# Fitting a helical minibinder to an acidic face of a hemerythrin-like protein

A surface crowded with carboxylates poses a problem for recognition: its charges are well hydrated, and a partner must replace the water it displaces with worthwhile interactions. The site on this hemerythrin-like domain-containing protein is such a surface, with glutamates surrounding a nonpolar patch. The binder is a 63-residue minibinder that presents two helices to it.

Target sequence: MDGIVLLKDDHKTVEKLFKQFEKAGDTAHTEKRKIADQVIQELTTHTWIEEKVFYPAAREAAPDTKDHVLESIEEHHVVLWMLSELKNLDPADERFDAKMTVLIENVRHHVEEEEKEWFPEVRKAMGRNRLTELGEQMEEAKKKAPHDPLAVPSADE

Starting binder sequence: MSEEARFLLEAIRHYERKAERARRELEATTDPEERRRLIRKLERYYTLISQLEALFDEAMAAQ

Modelled complex:
């Protein structure tokens, strides 16, 4: 599977969960907990494979986009910290919905910049064979992804 | 300041820097389609900053 296609599929999975959260009723706390846990799992795995496999390779292949990679790593740090906060927060807490809303907006912003501004440059620089190889590597790396958002090391660890 | 408040402040500063860069790019850009793209980008940064600021204010009030 093409590595950019794999990442876009992850983005679609997360966006589906975001829409489910936005449709959940204000007091549907059990449903919200389940959705939030799925979001945490998906985003923790997604940021792991990006930082361990995709970002280093993209940085090497498209060095002119280095600033985007560095900024994306900082944005991942924001997302991972928010996931950790939500993991420990009761969905009945008045802050839960506010934190989920901020998380959703952060992720949507990050995804849009990746897909619209960066992925086209990476695809141009890598070509099909390299992207297929990265896709296989990321699928394997998913098997080793941590479950705890705070256990995701930075890209150079 | 709590760890949460400190983290939120650093996140705010991160997006403020991105917004400032985009604003400067908008001032230098004359292509109408690129200008529209940058305006939408700035609106999204300011929305995100506003949301982070609300969480920051709540964290500071909890101290």
């Amino acid at each position: 599977m093409d590595g950019i296609v794999l990442l876009k599929d992850d983005h679609k999975t997360v966006e589906k969960l975001f829409k489910q959260f936005e449709k959940a009723g204000d007091t549907a706390h059990t449903e919200k907990r389940k959705i939030a846990d799925q979001v945490i799992q998906e985003l923790t795995t997604h940021t792991w494979i990006e930082e361990k496999v995709f970002y280093p390779a993209a940085r090497e292949a498209a060095p002119d986009t280095k600033d985007h990679v560095l900024e994306s790593i900082e944005e991942h740090h924001v997302v991972l910290w928010m996931l950790s906060e939500l993991k420990n927060l009761d969905p009945a807490d008045e802050r839960f919905d506010a934190k989920m809303t901020v998380l959703i907006e952060n992720v949507r912003h990050h995804v849009e910049e990746e897909e619209k501004e960066w992925f086209p440059e990476v695809r141009k620089a890598m070509g099909r064979n390299r992207l297929t190889e990265l896709g296989e590597q990321m699928e394997e790396a998913k098997k080793k992804a941590p479950h705890d958002p705070l256990a995701v090391p930075s890209a150079d660890e | 300041m709590s760890e949460e408040a400190r983290f939120l402040l650093e996140a705010i500063r991160h997006y403020e820097r991105k917004a400032e860069r985009a604003r400067r790019e908008l001032e230098a850009t004359t292509d109408p389609e690129e200008r529209r793209r940058l305006i939408r980008k700035l609106e999204r940064y300011y929305t995100l900053i506003s949301q982070l600021e609300a969480l920051f204010d709540e964290a500071m009030a909890a101290q």

All structures and binding effects here are model predictions, and experiments might disagree. Each variant is built on and compared with the reference, the best design up to that point. Edits always refer to the binder.

## K18R

K18R is predicted to bind worse than the starting design. On the binder's first helix, K18 forms salt bridges with target E71, E75 and E113. Arginine keeps the charge but pairs only with E71, and binder Y45 loses its hydrogen bond to E113. In this setting, the broader guanidinium group seems to fit the acidic cluster less well.

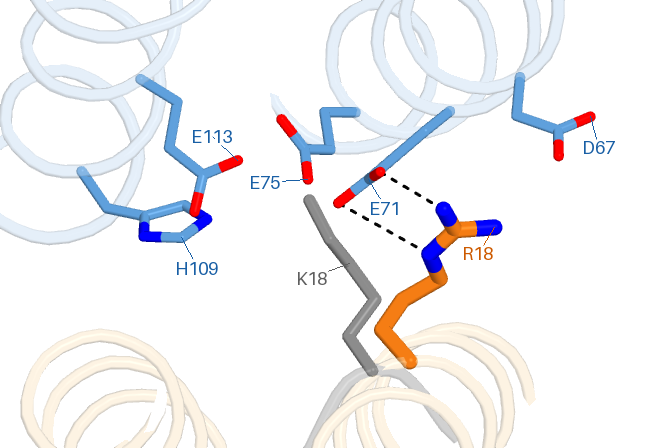
K18R near target E71, E75 and E113, with the old side chain gray, the new one orange and target residues blue. Here and below, any dashes link polar atoms that lie close in one sampled model; only those that persist from model to model count as bonds in the text.

## A11L

A11L scores far below the reference. Binder A11, on the first helix, rests against target V78, and with leucine there the model cannot place the binder reliably. A methyl group may be about all this close approach allows.

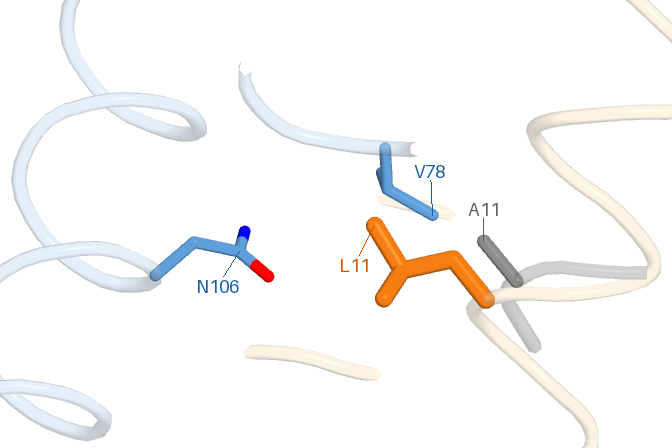
A11L with target V78 and N106.

## K18Y

The calculation strongly disfavors K18Y, and no dependable binding geometry emerges. Tyrosine puts a neutral ring where lysine pairs with target glutamates, so both lost charge and added bulk are plausible causes.

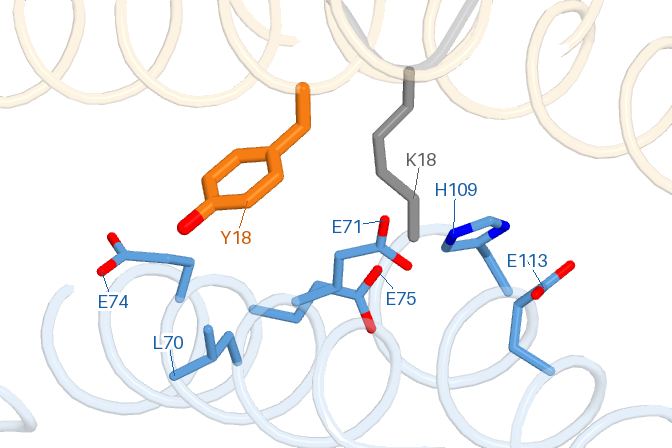
K18Y among target E71, E74, E75 and E113.

## Y15F+K18Q

Y15F+K18Q is predicted to bind much more weakly. Binder Y15 lies against target E75 and hydrogen-bonds to N106. Phenylalanine lacks that hydroxyl, while glutamine cannot make the salt bridges of K18. The variant's placement is uncertain, and the two effects cannot be separated.

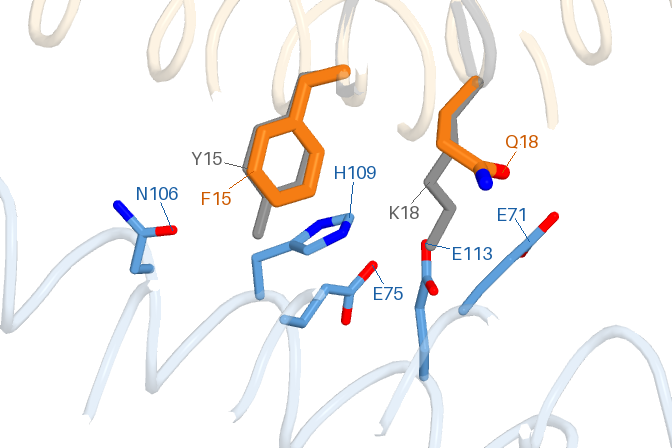
Y15F+K18Q laid onto the earlier design's pose, with target E71, E75, N106 and E113.

## R21K

R21K leaves predicted binding essentially unchanged. Binder R21 forms a salt bridge with target E71, which the shorter lysine only grazes. This outlying ion pair appears to contribute little, and the reference keeps arginine.

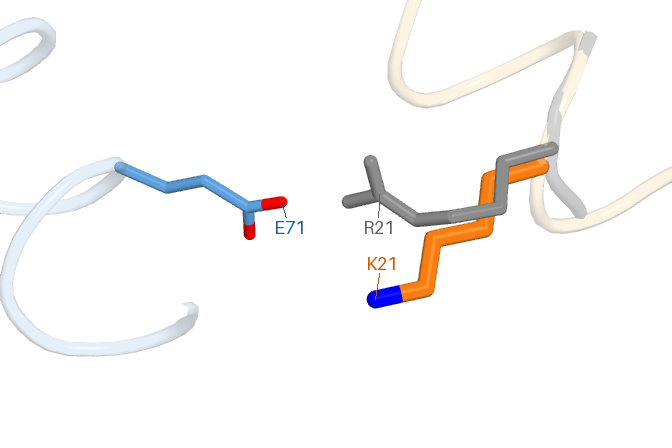
R21K beside target E71.

## A11V

A11V is expected to hurt. Valine touches target V78 just as alanine does, so the contacts alone do not explain the loss. Valine is a poorer helix former, but the leucine result suggests crowding as a common cause.

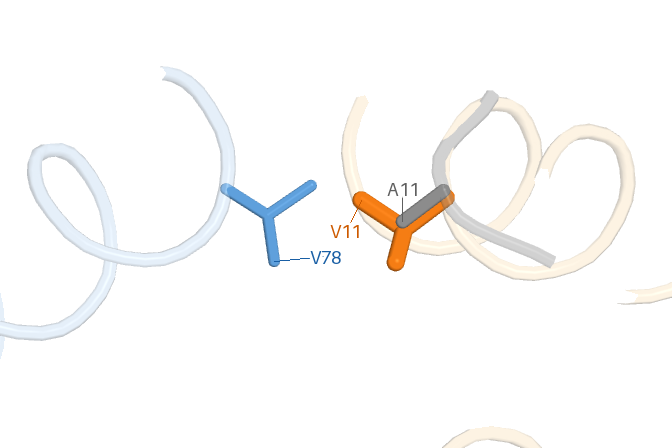
A11V opposite target V78.

## Y15H+K18H

Y15H+K18H falls far below the reference in the calculation, with no trustworthy arrangement of the complex. Histidine is shorter than either original residue and mostly neutral at physiological pH. It probably replaces neither the hydrogen bond to target N106 nor the lysine's salt bridges, though their shares of the loss are unknown.

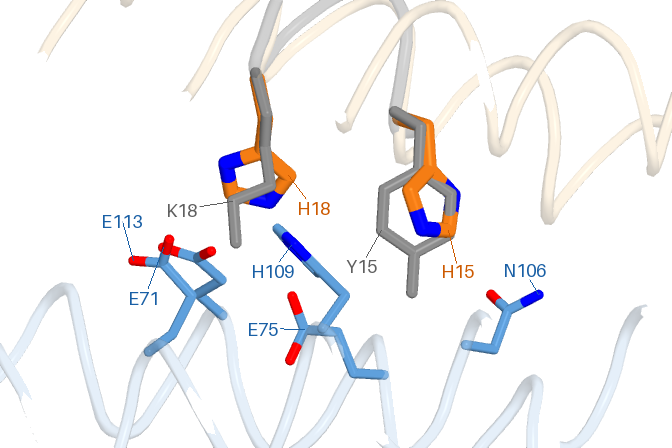
Y15H+K18H with target E71, E75, N106 and E113.

## F7H

F7H is predicted to bind better and becomes the reference. Early in the first helix, binder F7 lies against target H77, V78 and W81. Histidine gives up V78, stays on W81 and hydrogen-bonds to H77, while binder E4 shifts its packing from W81 to E85. A smaller, polar ring may suit this partly polar edge of the patch.

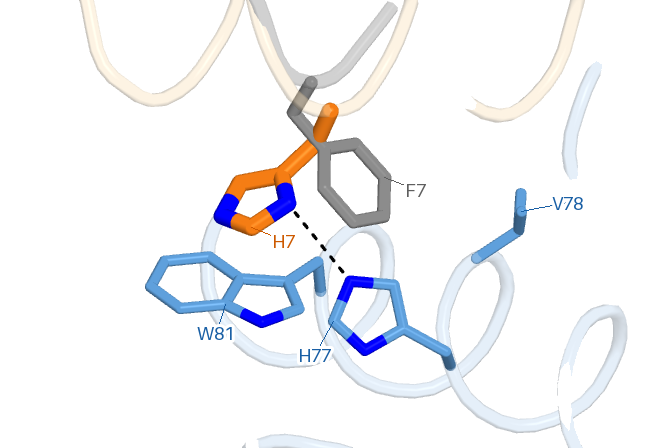
F7H with target H77, V78 and W81.

## H7M

H7M scores about level with the reference, so histidine stays. Methionine packs against target H77 and W81 without the hydrogen bond, and binder E4 loses its packing with E85. That hydrogen bond therefore looks dispensable; what histidine and methionine share is contact with W81 from a side chain less bulky than phenylalanine.

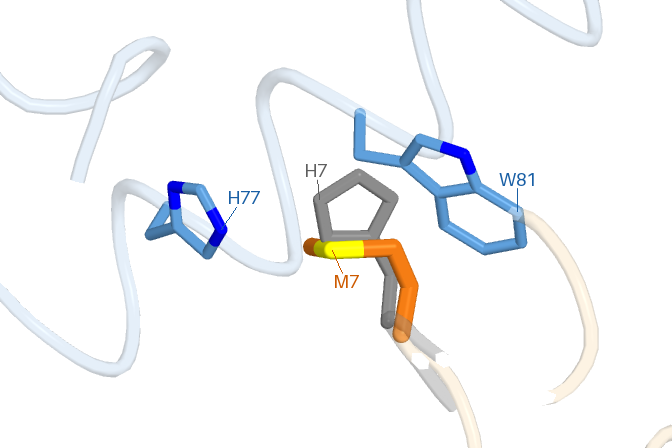
H7M against target H77 and W81.

## Q51D

Q51D makes no appreciable difference to predicted binding and is not retained. On the second helix, binder Q51 only brushes target T101, V102 and E105. Aspartate brings a negative charge near E105, but water may screen the repulsion at such a loose contact.

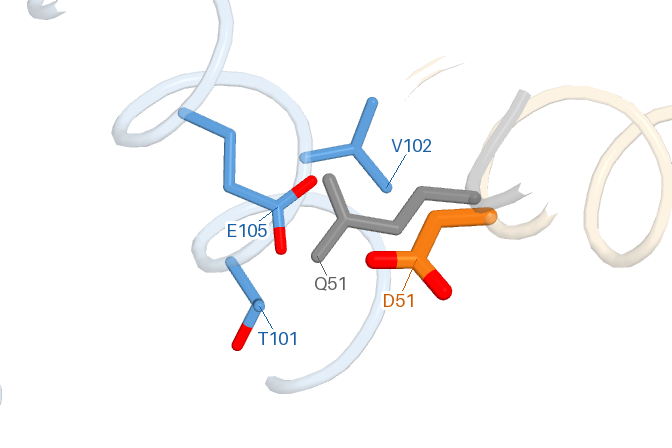
Q51D near target T101, V102 and E105.

## H14R+L55E

H14R+L55E is expected to hurt severely, and the model finds no convincing way to seat the binder. Binder H14 lies among target E71, E74 and E75, while L55 covers A98, K99 and V102. Arginine suits the glutamates in charge but may not fit, and glutamate puts a carboxylate on a largely nonpolar surface. Either edit could be responsible.

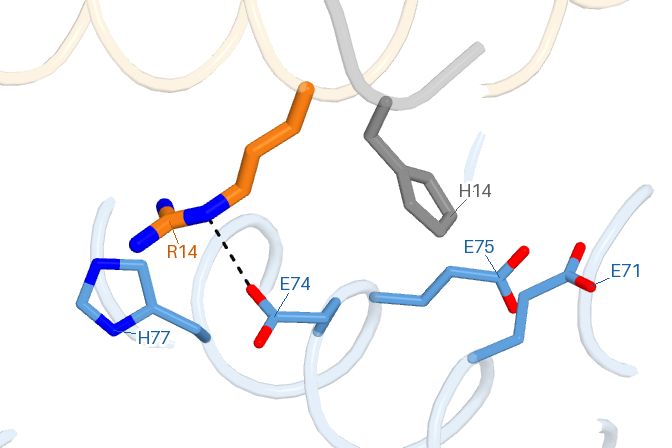
H14R with target E71, E74, E75 and H77.

## L52Y

The calculation favors L52Y, which is carried forward. From the second helix, binder L52 reaches only target V102, whereas tyrosine spans V78, M82 and V102. Binder E3 also gains contact with W81. The longer aromatic side chain probably buries nonpolar surface that leucine leaves uncovered.

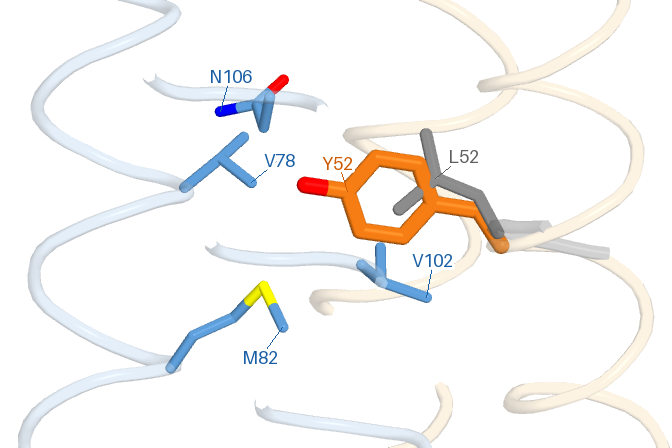
L52Y with target V78, M82, V102 and N106.

## K18R+R40H

K18R+R40H is predicted to bind more tightly, and both edits enter the reference. R18 now keeps the lysine's salt bridges to target E71, E75 and E113 and also packs against E71. On the second helix, R40 has no lasting target contact, but H40 hydrogen-bonds to E112. Binder K41 gains a salt bridge with E113, Y15 meets H109, and R37 packs against E117.

K18R alone is disfavored in the starting design, so its effect may depend on its surroundings, or R40H may outweigh it. Neither edit can be credited separately.

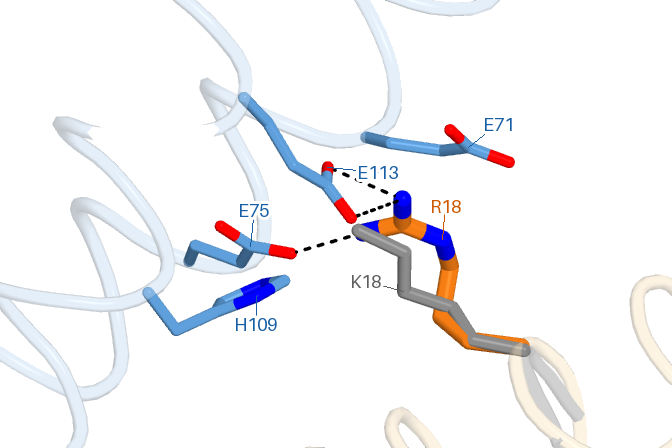
K18R with target E71, E75, H109 and E113.

## H14L

H14L scores above the reference and replaces it. Binder H14 hydrogen-bonds to target E74 and E75 and touches E71; leucine simply packs against E74 and E75. Binder R18 trades its salt bridges with E71 and E113 for one with E74 and a hydrogen bond to the E71 backbone, while R17 loses E74.

The lost polar contacts make the gain hard to read. Leucine may cover the glutamates' methylene groups at a lower desolvation cost, and it also favors helix formation.

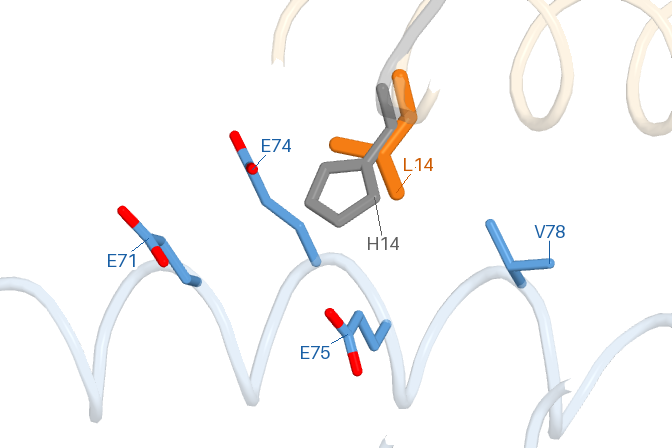
H14L with target E71, E74, E75 and V78.

## Y52W

Y52W is disfavored by the calculation. In the current reference, binder Y52 also packs against and hydrogen-bonds to target N106. Tryptophan preserves that bond and all the packing partners, so the local contacts offer no explanation. Binder T47 loses touch with E105, hinting that the larger ring nudges the helix.

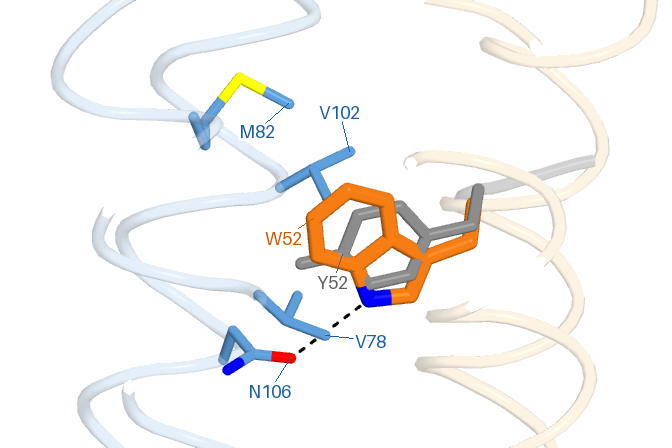
Y52W with target V78, M82, V102 and N106.

## E10D+L55G

E10D+L55G is predicted to bind far worse. The shorter aspartate loses binder E10's hydrogen bond to target H77, and glycine abandons L55's packing on A98, K99 and V102. Binder R18 also loses E74 and L48 loses H109, although Y45 regains its hydrogen bond to E113. Lost packing and a more flexible helix are plausible costs, but neither edit is isolated.

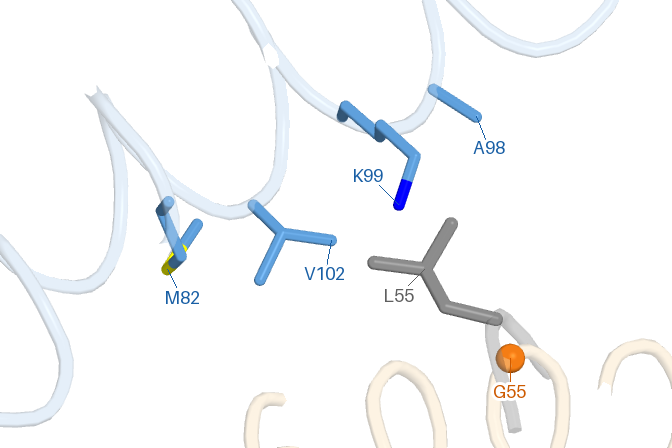
L55G opposite target M82, A98, K99 and V102.

## E43K+Y52F

E43K+Y52F scores below the reference. Binder position 43 makes no persistent target contact with either residue. Phenylalanine still covers target V78, M82 and V102 but loses N106, and packing by binder L14 and Y15 thins as R18 settles against E75. The missing hydroxyl is a reasonable suspect, though an indirect effect of E43K cannot be excluded.

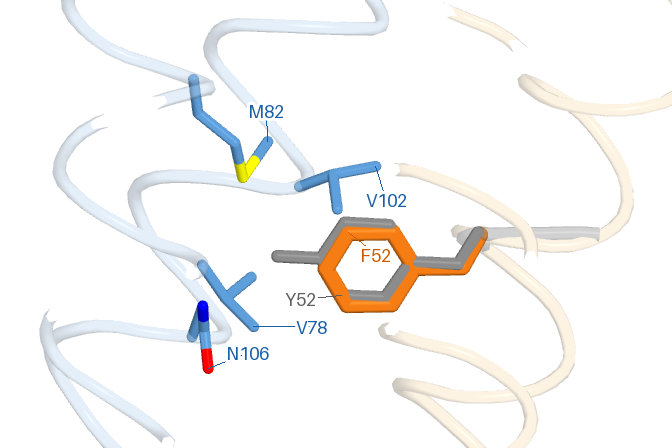
Y52F with target V78, M82, V102 and N106.

## The resulting design

The best design combines F7H+H14L+K18R+R40H+L52Y. It is predicted to bind far better than the start, with a confidently modelled interface.

Final binder sequence: MSEEARHLLEAIRLYERRAERARRELEATTDPEERRRLIHKLERYYTLISQYEALFDEAMAAQ

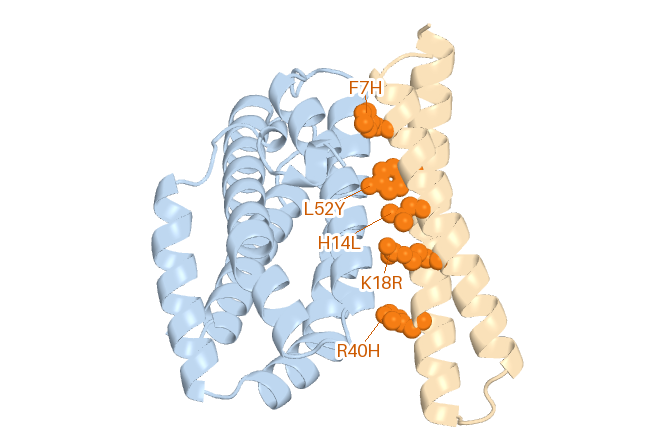
The final complex, with the target pale blue, the binder pale orange and side chains that differ from the start as orange spheres.

## What this target wants from a binder

The predictions favor a closely fitted nonpolar center. Binder position 11 does best as alanine against target V78. Position 52 prefers tyrosine, which covers V78, M82 and V102 and can hydrogen-bond to N106. Histidine or methionine suits position 7 beside W81, and leucine suits position 14 even among glutamates.

Around that center, the modelled interface pairs positive side chains with target acids. Binder position 18 appears to need lysine or arginine near E75, depending on context, while R37, H40, K41 and R44 meet E112, E113 and E117 between them. Y15 at target N106 and L55 over A98, K99 and V102 are worth keeping, although the evidence comes only from paired edits. Positions 21 and 51 tolerate the edits tried.

The predictions argue against extra bulk at position 11, a neutral residue at 18, tryptophan at 52, and probably glycine or glutamate at 55.